The target was a Crp/Fnr family transcriptional regulator from Neptunomonas.

Target sequence: MASELLNNQLLFTDDSPFSLLNESRRLQLSKDMKSSKLSSGEIIHQAGDTAEGIFCVLSGVVRFSSSDSEGRYTLVQDLLPGDWFGFMGYFGEGTRPQDANALESCHVAFMKGVYLDEILDEYPEIYRSILRQVALYSTDFFDRYFGAVNLSLRTRIAQMLLKVAQWQSTQALNITQTDLASLLGVTREAVGVHLNELQNIGAIELGYKKIKLKDPTLLSAHFS

The site was a mostly helical surface of the target, with nonpolar and aromatic side chains at Met88, Phe91, Tyr127, Leu131, Phe141, Phe142, Tyr145 and Phe146. It also included charged residues such as Glu93, Asp117 and Arg128, a loop around Pro97, and a few strand residues.

The starting design was a 63-residue minibinder with two helices: DREELRRRVERYQARLSALFDRLLDDFENAGGESAKAGSRKARKEVEAFLSAQSKLFKAIMNS

This is the structural model for those sequences.
Amino acid sequence: MASELLNNQLLFTDDSPFSLLNESRRLQLSKDMKSSKLSSGEIIHQAGDTAEGIFCVLSGVVRFSSSDSEGRYTLVQDLLPGDWFGFMGYFGEGTRPQDANALESCHVAFMKGVYLDEILDEYPEIYRSILRQVALYSTDFFDRYFGAVNLSLRTRIAQMLLKVAQWQSTQALNITQTDLASLLGVTREAVGVHLNELQNIGAIELGYKKIKLKDPTLLSAHFS
Amino acid sequence: DREELRRRVERYQARLSALFDRLLDDFENAGGESAKAGSRKARKEVEAFLSAQSKLFKAIMNS
Repeated sequence: MASELLNNQLLFTDDSPFSLLNESRRLQLSKDMKSSKLSSGEIIHQAGDTAEGIFCVLSGVVRFSSSDSEGRYTLVQDLLPGDWFGFMGYFGEGTRPQDANALESCHVAFMKGVYLDEILDEYPEIYRSILRQVALYSTDFFDRYFGAVNLSLRTRIAQMLLKVAQWQSTQALNITQTDLASLLGVTREAVGVHLNELQNIGAIELGYKKIKLKDPTLLSAHFS
Repeated sequence: DREELRRRVERYQARLSALFDRLLDDFENAGGESAKAGSRKARKEVEAFLSAQSKLFKAIMNS
């Protein structure tokens, strides 16, 4: 029953912060997590709630949302099976900074913070993985906020290309246009238009499953 | 002020990069009993950073 409710494969995908745990620790983590089924629209947590642990999406879609104090503006981010969330509330101020709701019927697993603390005492390198997960969500949040108001898609593409170059330590990026579109939350066709523009000015060269930065200064100048 | 928020986000991203590098160095050099001390230091740094991020999210949504 408890093992059936917690799927080891979803908790420990290659992208999981806990992917480096050995089989014994993975089994223990799975036994310590508790899952819940939620109907579309049900609340997982609300902004301001006490953060007592972290979650993983086992099935369905969880929607994060942040609204301004007057309700004029709402930013959303959707979480998919295998995604972990709740680190910022648990480690930050102890309260949830955003709402989390089931967008459709979903399962979520919950890990009590005291157990997470025990894992981190034994595997402190997981703090880097947690920070990476939070950084990805935060960058997406900031890009949606500034992209919706100030930054054009063309500028967002240029910034992302420079970031990928830093992470891969190369100017010959191993990334597809489809991957780039997914990172930016837009269609491949929309990205393609602006990548062609960047190629035309000599900033990049497009190849099969690769993008080569030819003149990164043209990407930086694009920000103005 | 949106330009002030943009500057805060840029400073936040620079701090994130520096924290990531420090955590990498700390864990590559840690061992034995110093690993537990490194874990507590890493936790405090991550807590401080994520608290600042939460405040930045709130500032953005209240602007």

All structures and outcomes described here were computed by structure prediction, and binding was never measured. The starting design, which could not be placed on the target with confidence, served as the first template, meaning the best design so far and the one on which each edit was made.

In the first round, Leu50Tyr in the binder's second helix left predicted affinity about the same. The edit exchanged an aliphatic side chain for a larger aromatic one bearing a hydroxyl. Neither version had a reliable position on the target, so there were no contacts to compare, and the template kept leucine.

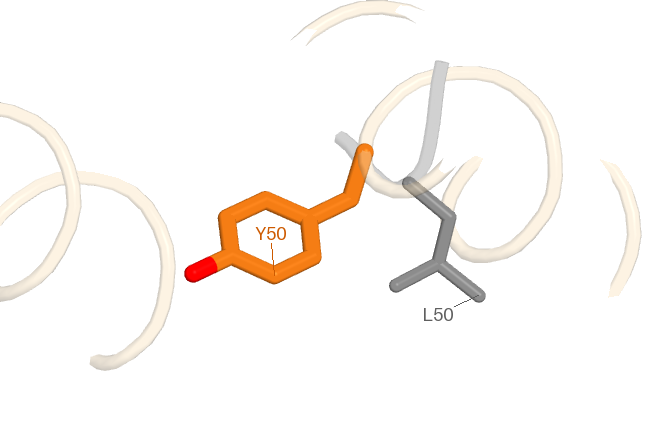
Leu50Tyr, with the old binder laid onto the new pose, the old side chain gray and the new one orange; target residues, blue in close-ups, are too distant to appear here. Here and below, any dashes link polar atoms that lie close in one sampled model; the discussion ignores those that don't recur across predictions.

Leu19Gly, in the first helix, lowered predicted affinity. The binding mode was uncertain before and after. Glycine removes the side chain and favors helices much less than leucine does, so a less stable helix was a plausible cause.

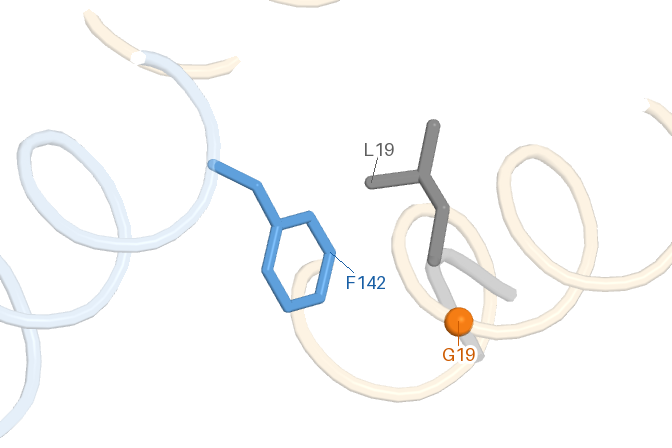
Leu19Gly near target Phe142, with the old binder laid onto the new pose.

Round three tried Ser39Asp in the second helix, and the variant was expected to be a weaker binder. A small neutral side chain became a negatively charged one, but without a dependable pose for either design, the loss could not be traced to a contact.

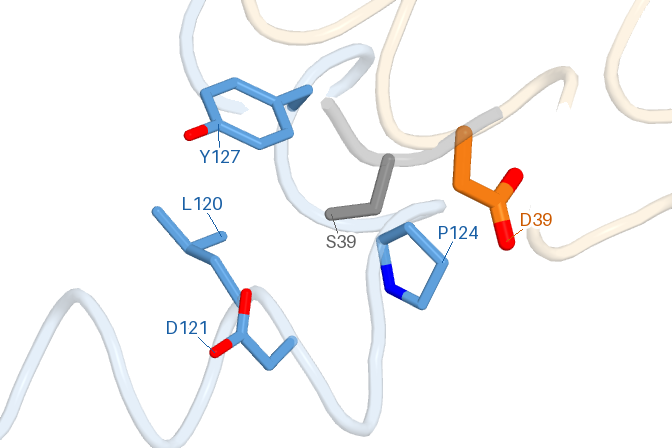
Ser39Asp with target Leu120, Asp121, Pro124 and Tyr127.

With Phe27Leu in the first helix, predicted affinity was again lower. Leucine kept the position nonpolar while giving up the broad face of the ring. Placement on the target remained unresolved, leaving the reason open, and the starting design was still the template.

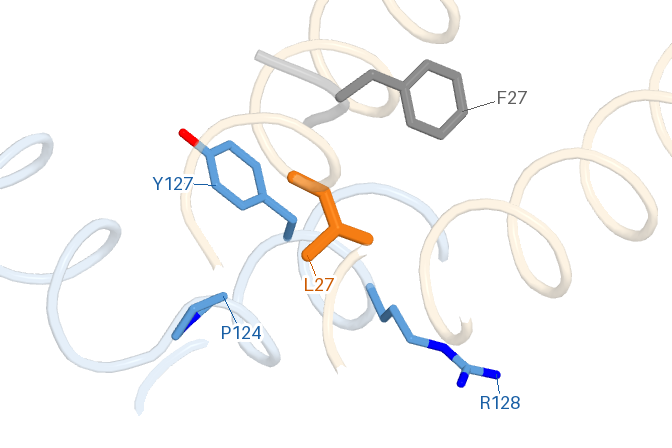
Phe27Leu with target Pro124, Tyr127 and Arg128, the old binder laid onto the new pose.

Phe20Ile, also in the first helix, gave a much higher predicted affinity. The binder now took up a confident pose, in which Ile20 rested against target Arg128, Leu131 and Arg132 and its backbone formed a hydrogen bond to Arg128. The carbon stems of arginines can join a leucine in forming a nonpolar surface, and the compact isoleucine probably fitted this one better than a bulky ring. This variant became the template.

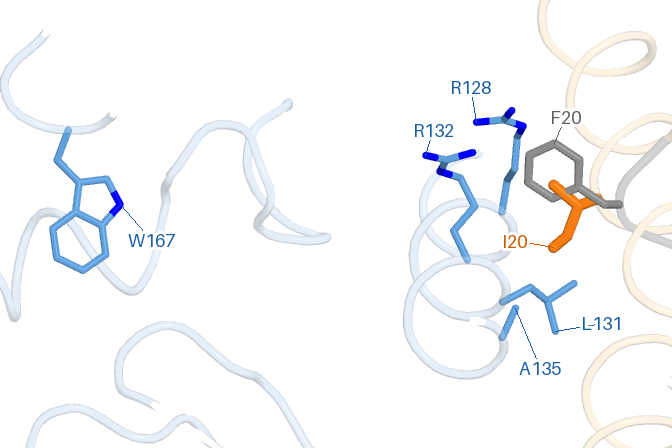
Phe20Ile with target Arg128, Leu131, Arg132, Ala135 and Trp167.

Round six made Gln13His in the first helix, and predicted affinity fell below that of the new template. Both side chains touched target Phe142. Elsewhere, binder Ile20 lost its backbone hydrogen bond to target Arg128, binder Leu23 lost contact with the same arginine, and binder Phe57 parted from target Gln98. The stiffer histidine may have shifted the way the binder sat.

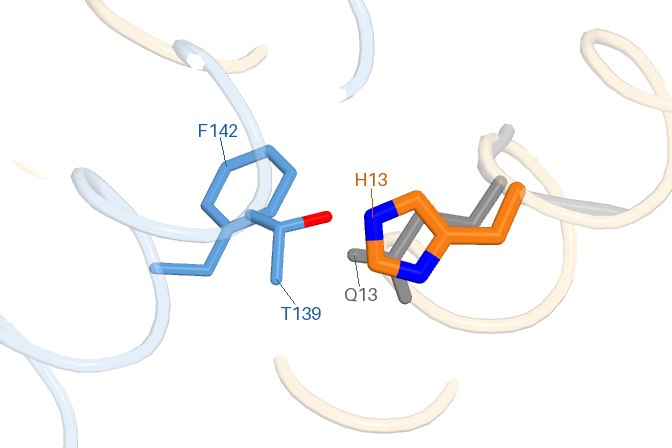
Gln13His beside target Thr139 and Phe142.

Glu47Asp, in the second helix, was expected to make a far weaker binder. Glu47 had lain against target Phe91, whereas the aspartate variant could no longer be placed reliably. Because the charge was conserved, the loss may have reflected the shorter carbon stem available to the aromatic ring, or aspartate's poorer tendency to form a helix.

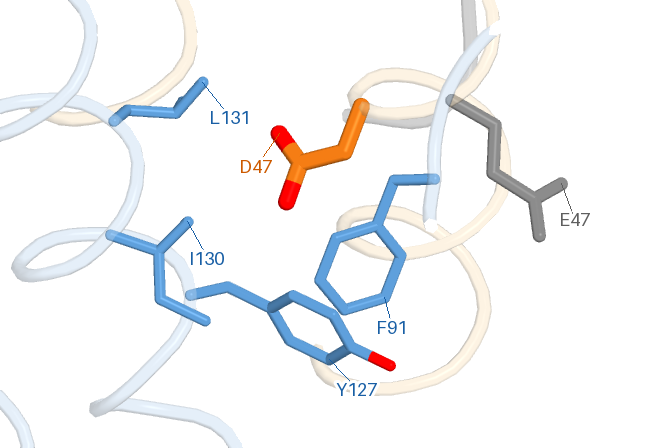
Glu47Asp laid onto the earlier design's pose, with target Phe91, Tyr127, Ile130 and Leu131.

Next came Arg2Glu, at the start of the first helix, for which predicted affinity was lower. The arginine had both touched target Tyr145 and hydrogen-bonded to it, while glutamate met target Phe146 instead. Binder Phe57 also lost its contact with target Gln98. A long hydrogen-bond donor appeared to suit this end of the site better than a shorter acidic side chain.

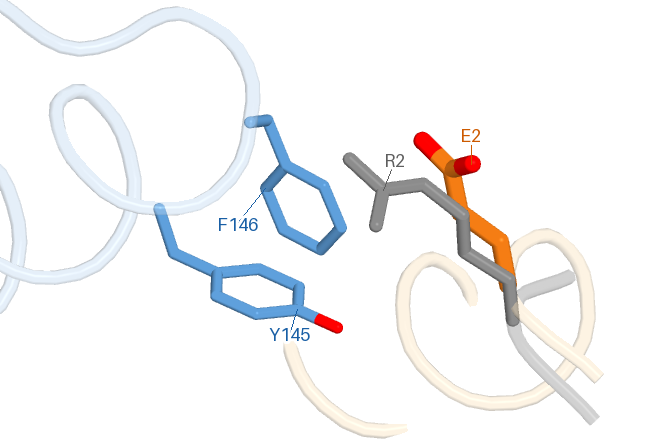
Arg2Glu with target Tyr145 and Phe146.

In round nine, Ala35Gln in the second helix made little difference to predicted affinity. Alanine had only grazed target Pro124, and glutamine made fuller contact with it. Binder Leu5 also reached target Phe146, while binder Phe57 traded target Met88, Ser138 and Phe142 for Ser66 and Val76. The gains and losses may have offset one another, and the edit was not carried forward.

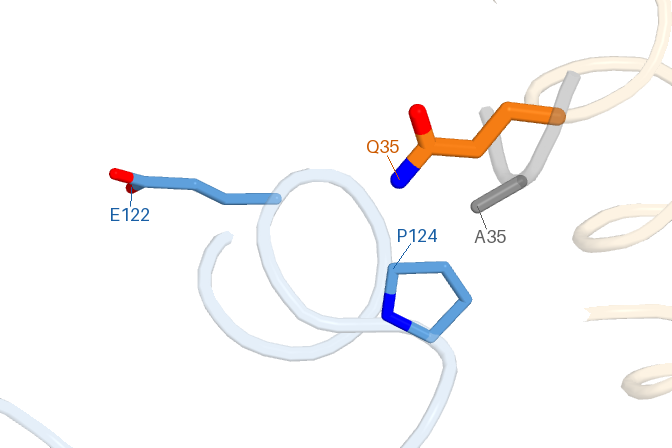
Ala35Gln near target Glu122 and Pro124.

Ile20Thr, in the first helix, gave a design expected to bind more weakly. Threonine still touched target Arg128, but the backbone hydrogen bond was gone, as were the contacts with target Leu131 and Arg132. It branches as isoleucine does but is smaller and more polar. Taken with the phenylalanine result, this suggested that the position needed a nonpolar side chain of intermediate size.

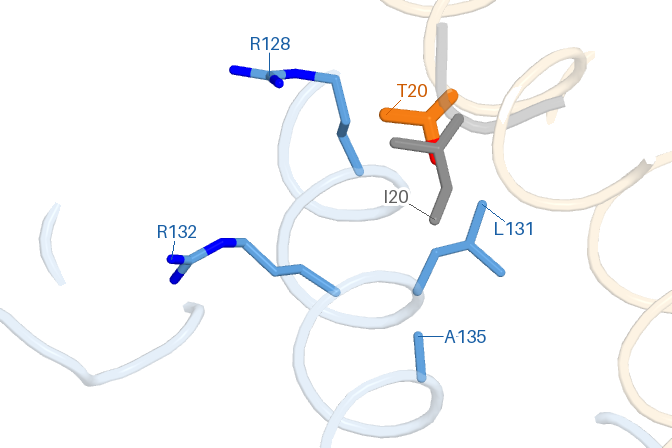
Ile20Thr with target Arg128, Leu131, Arg132 and Ala135.

Round eleven introduced Ile60Pro near the end of the second helix, and predicted affinity was far lower. Ile60 had nestled among target Phe141, Phe142 and Tyr145; with proline, the whole binding mode became uncertain. Proline lacks the amide hydrogen used in helical hydrogen bonding, so it probably distorted the helix as well as removing a good partner for those rings.

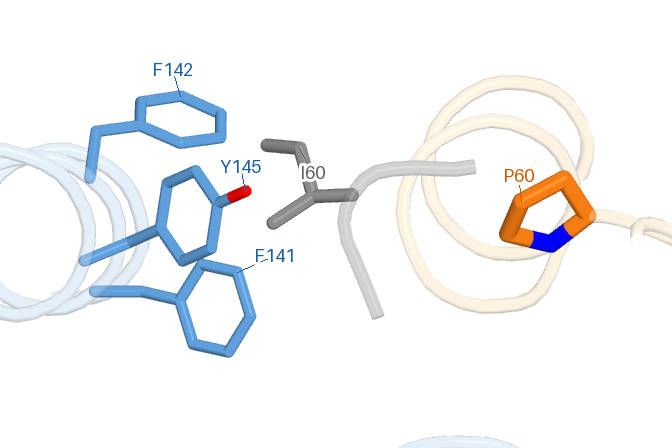
Ile60Pro laid onto the earlier design's pose, with target Phe141, Phe142 and Tyr145.

The Arg43Leu variant, altered in the second helix, was expected to be a much weaker binder. Arg43 had formed a salt bridge with target Asp117 while lying along target Phe91 and Tyr127, and no trustworthy pose remained after the edit. Leucine is nonpolar enough for aromatic neighbors but lacks the reach and charge to pair with aspartate, which was a likely reason for the drop.

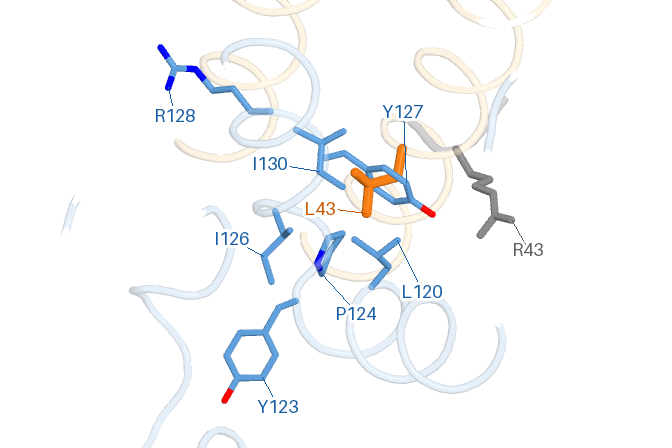
Arg43Leu laid onto the earlier design's pose, with target residues including Leu120, Tyr123, Pro124 and Tyr127.

Met61Leu, late in the second helix, left predicted affinity essentially unchanged. Leucine preserved methionine's contacts with target Ser66, Asp68, Tyr73 and Phe141, though not with Ser67. The backbone of binder Ile60 gained a hydrogen bond to target Tyr145 and binder Asn62 met target Asp68, while binder Phe57 left target Gln98. Either nonpolar side chain seemed adequate, and the template retained methionine.

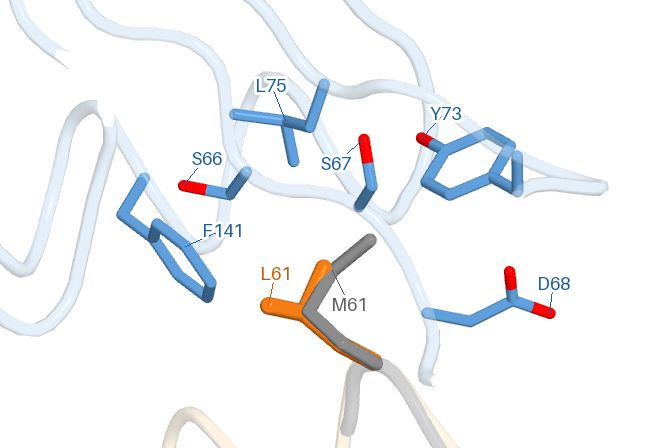
Met61Leu with target Ser66, Ser67, Asp68, Tyr73, Leu75 and Phe141.

In round fourteen, Ser54Phe in the second helix gave a higher predicted affinity. Serine had reached only target Met88, whereas phenylalanine extended to Glu93 and Pro97 as well. Methionine and proline both make good partners for an aromatic ring, so fuller coverage of this patch probably explained the gain. Binder Phe57 shifted from target Ser138 and Phe142 to Val76 and Pro97, binder Leu5 picked up target Phe146, and binder Met61 lost target Ser67. The edit joined Phe20Ile in the template.

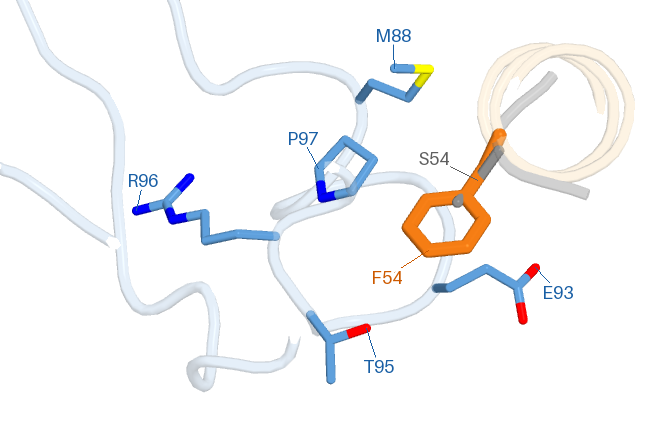
Ser54Phe with target Met88, Glu93, Thr95, Arg96 and Pro97.

Arg6Leu, in the first helix, lowered predicted affinity sharply against that template. Leucine touched target Phe146, as arginine had, but its neighbors fared differently. Binder Arg2 lost a hydrogen bond to the backbone of target Tyr145, and binder Leu5 and Gln13 separated from target Phe146 and Phe142, respectively. Binder Gln53 gained a hydrogen bond to target Ser138, and binder Met61 regained target Ser67. The start of the helix may have loosened, although the contacts did not fully explain so large a loss.

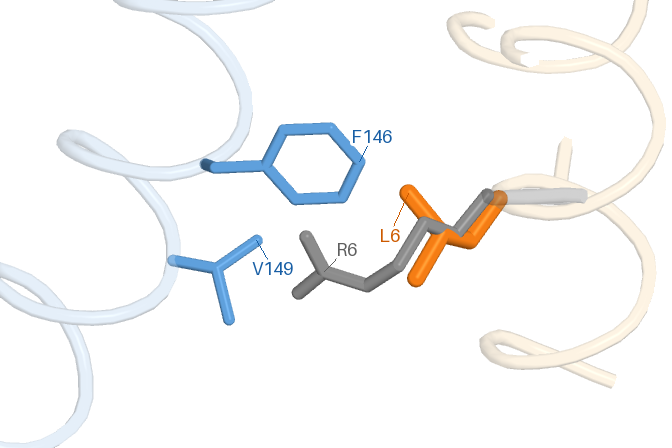
Arg6Leu beside target Phe146 and Val149.

With Val9Phe in the first helix, the design was expected to be a weaker binder. Both side chains contacted target Phe142 and Phe146. However, binder Gln13 lost target Phe142, and target Arg128 lost both its hydrogen bond to the backbone of binder Ile20 and its contact with binder Leu23. The larger ring may have propped the helix away from the surface, and the template kept valine.

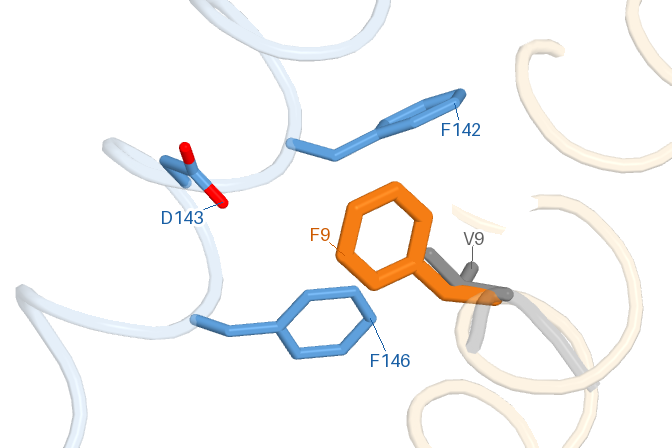
Val9Phe with target Phe142, Asp143 and Phe146.

The best design overall was Phe20Ile + Ser54Phe, which had a confidently modelled interface and a far higher predicted affinity than the starting design.

Final sequence: DREELRRRVERYQARLSALIDRLLDDFENAGGESAKAGSRKARKEVEAFLSAQFKLFKAIMNS

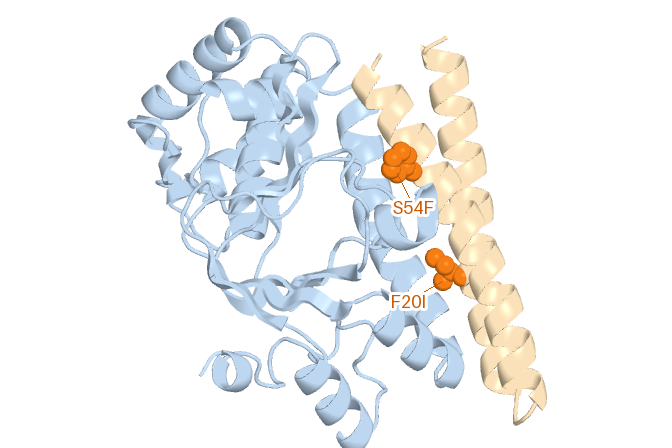
The whole final complex, with the target pale blue, the binder pale orange and the side chains of Phe20Ile + Ser54Phe as orange spheres.

The predictions favored a binder that covered the target's nonpolar surface with both helices, using side chains sized to each patch. On the first helix, the clearest preference was for a medium-sized aliphatic residue at position 20, where isoleucine met target Arg128, Leu131 and Arg132 and outperformed both phenylalanine and threonine. Toward target Phe142, Tyr145 and Phe146, the favored binder residues were long, basic arginines at 2 and 6, a compact valine at 9 and a flexible glutamine at 13, though each was compared with just one alternative. In the final model, binder Leu19 touched target Leu131, and binder Phe27 lay over target Pro124 and Glu125.

On the second helix, the predictions favored Arg43 for pairing with target Asp117 beside Tyr127, the full length of Glu47 against target Phe91, an aromatic ring at 54 by target Met88 and Pro97, and nonpolar Ile60 against target Phe141, Phe142 and Tyr145. The small binder Ser39 hydrogen-bonded to the backbone of target Leu120. Binder Leu50 and Phe57 also made broad contact around target Met88, but the former was varied only before a reliable pose existed and the latter was never edited. Binder positions 35 and 61 tolerated glutamine and leucine, respectively, without predicted benefit.

The edits the predictions disfavored were those that put glycine or proline into the helices, replaced interface arginines, trimmed binder residues 27 or 47, placed an acid at 39, or introduced rings at 9 or 13. Added bulk was favored at position 54, where it reached target surface that the smaller residue had not touched.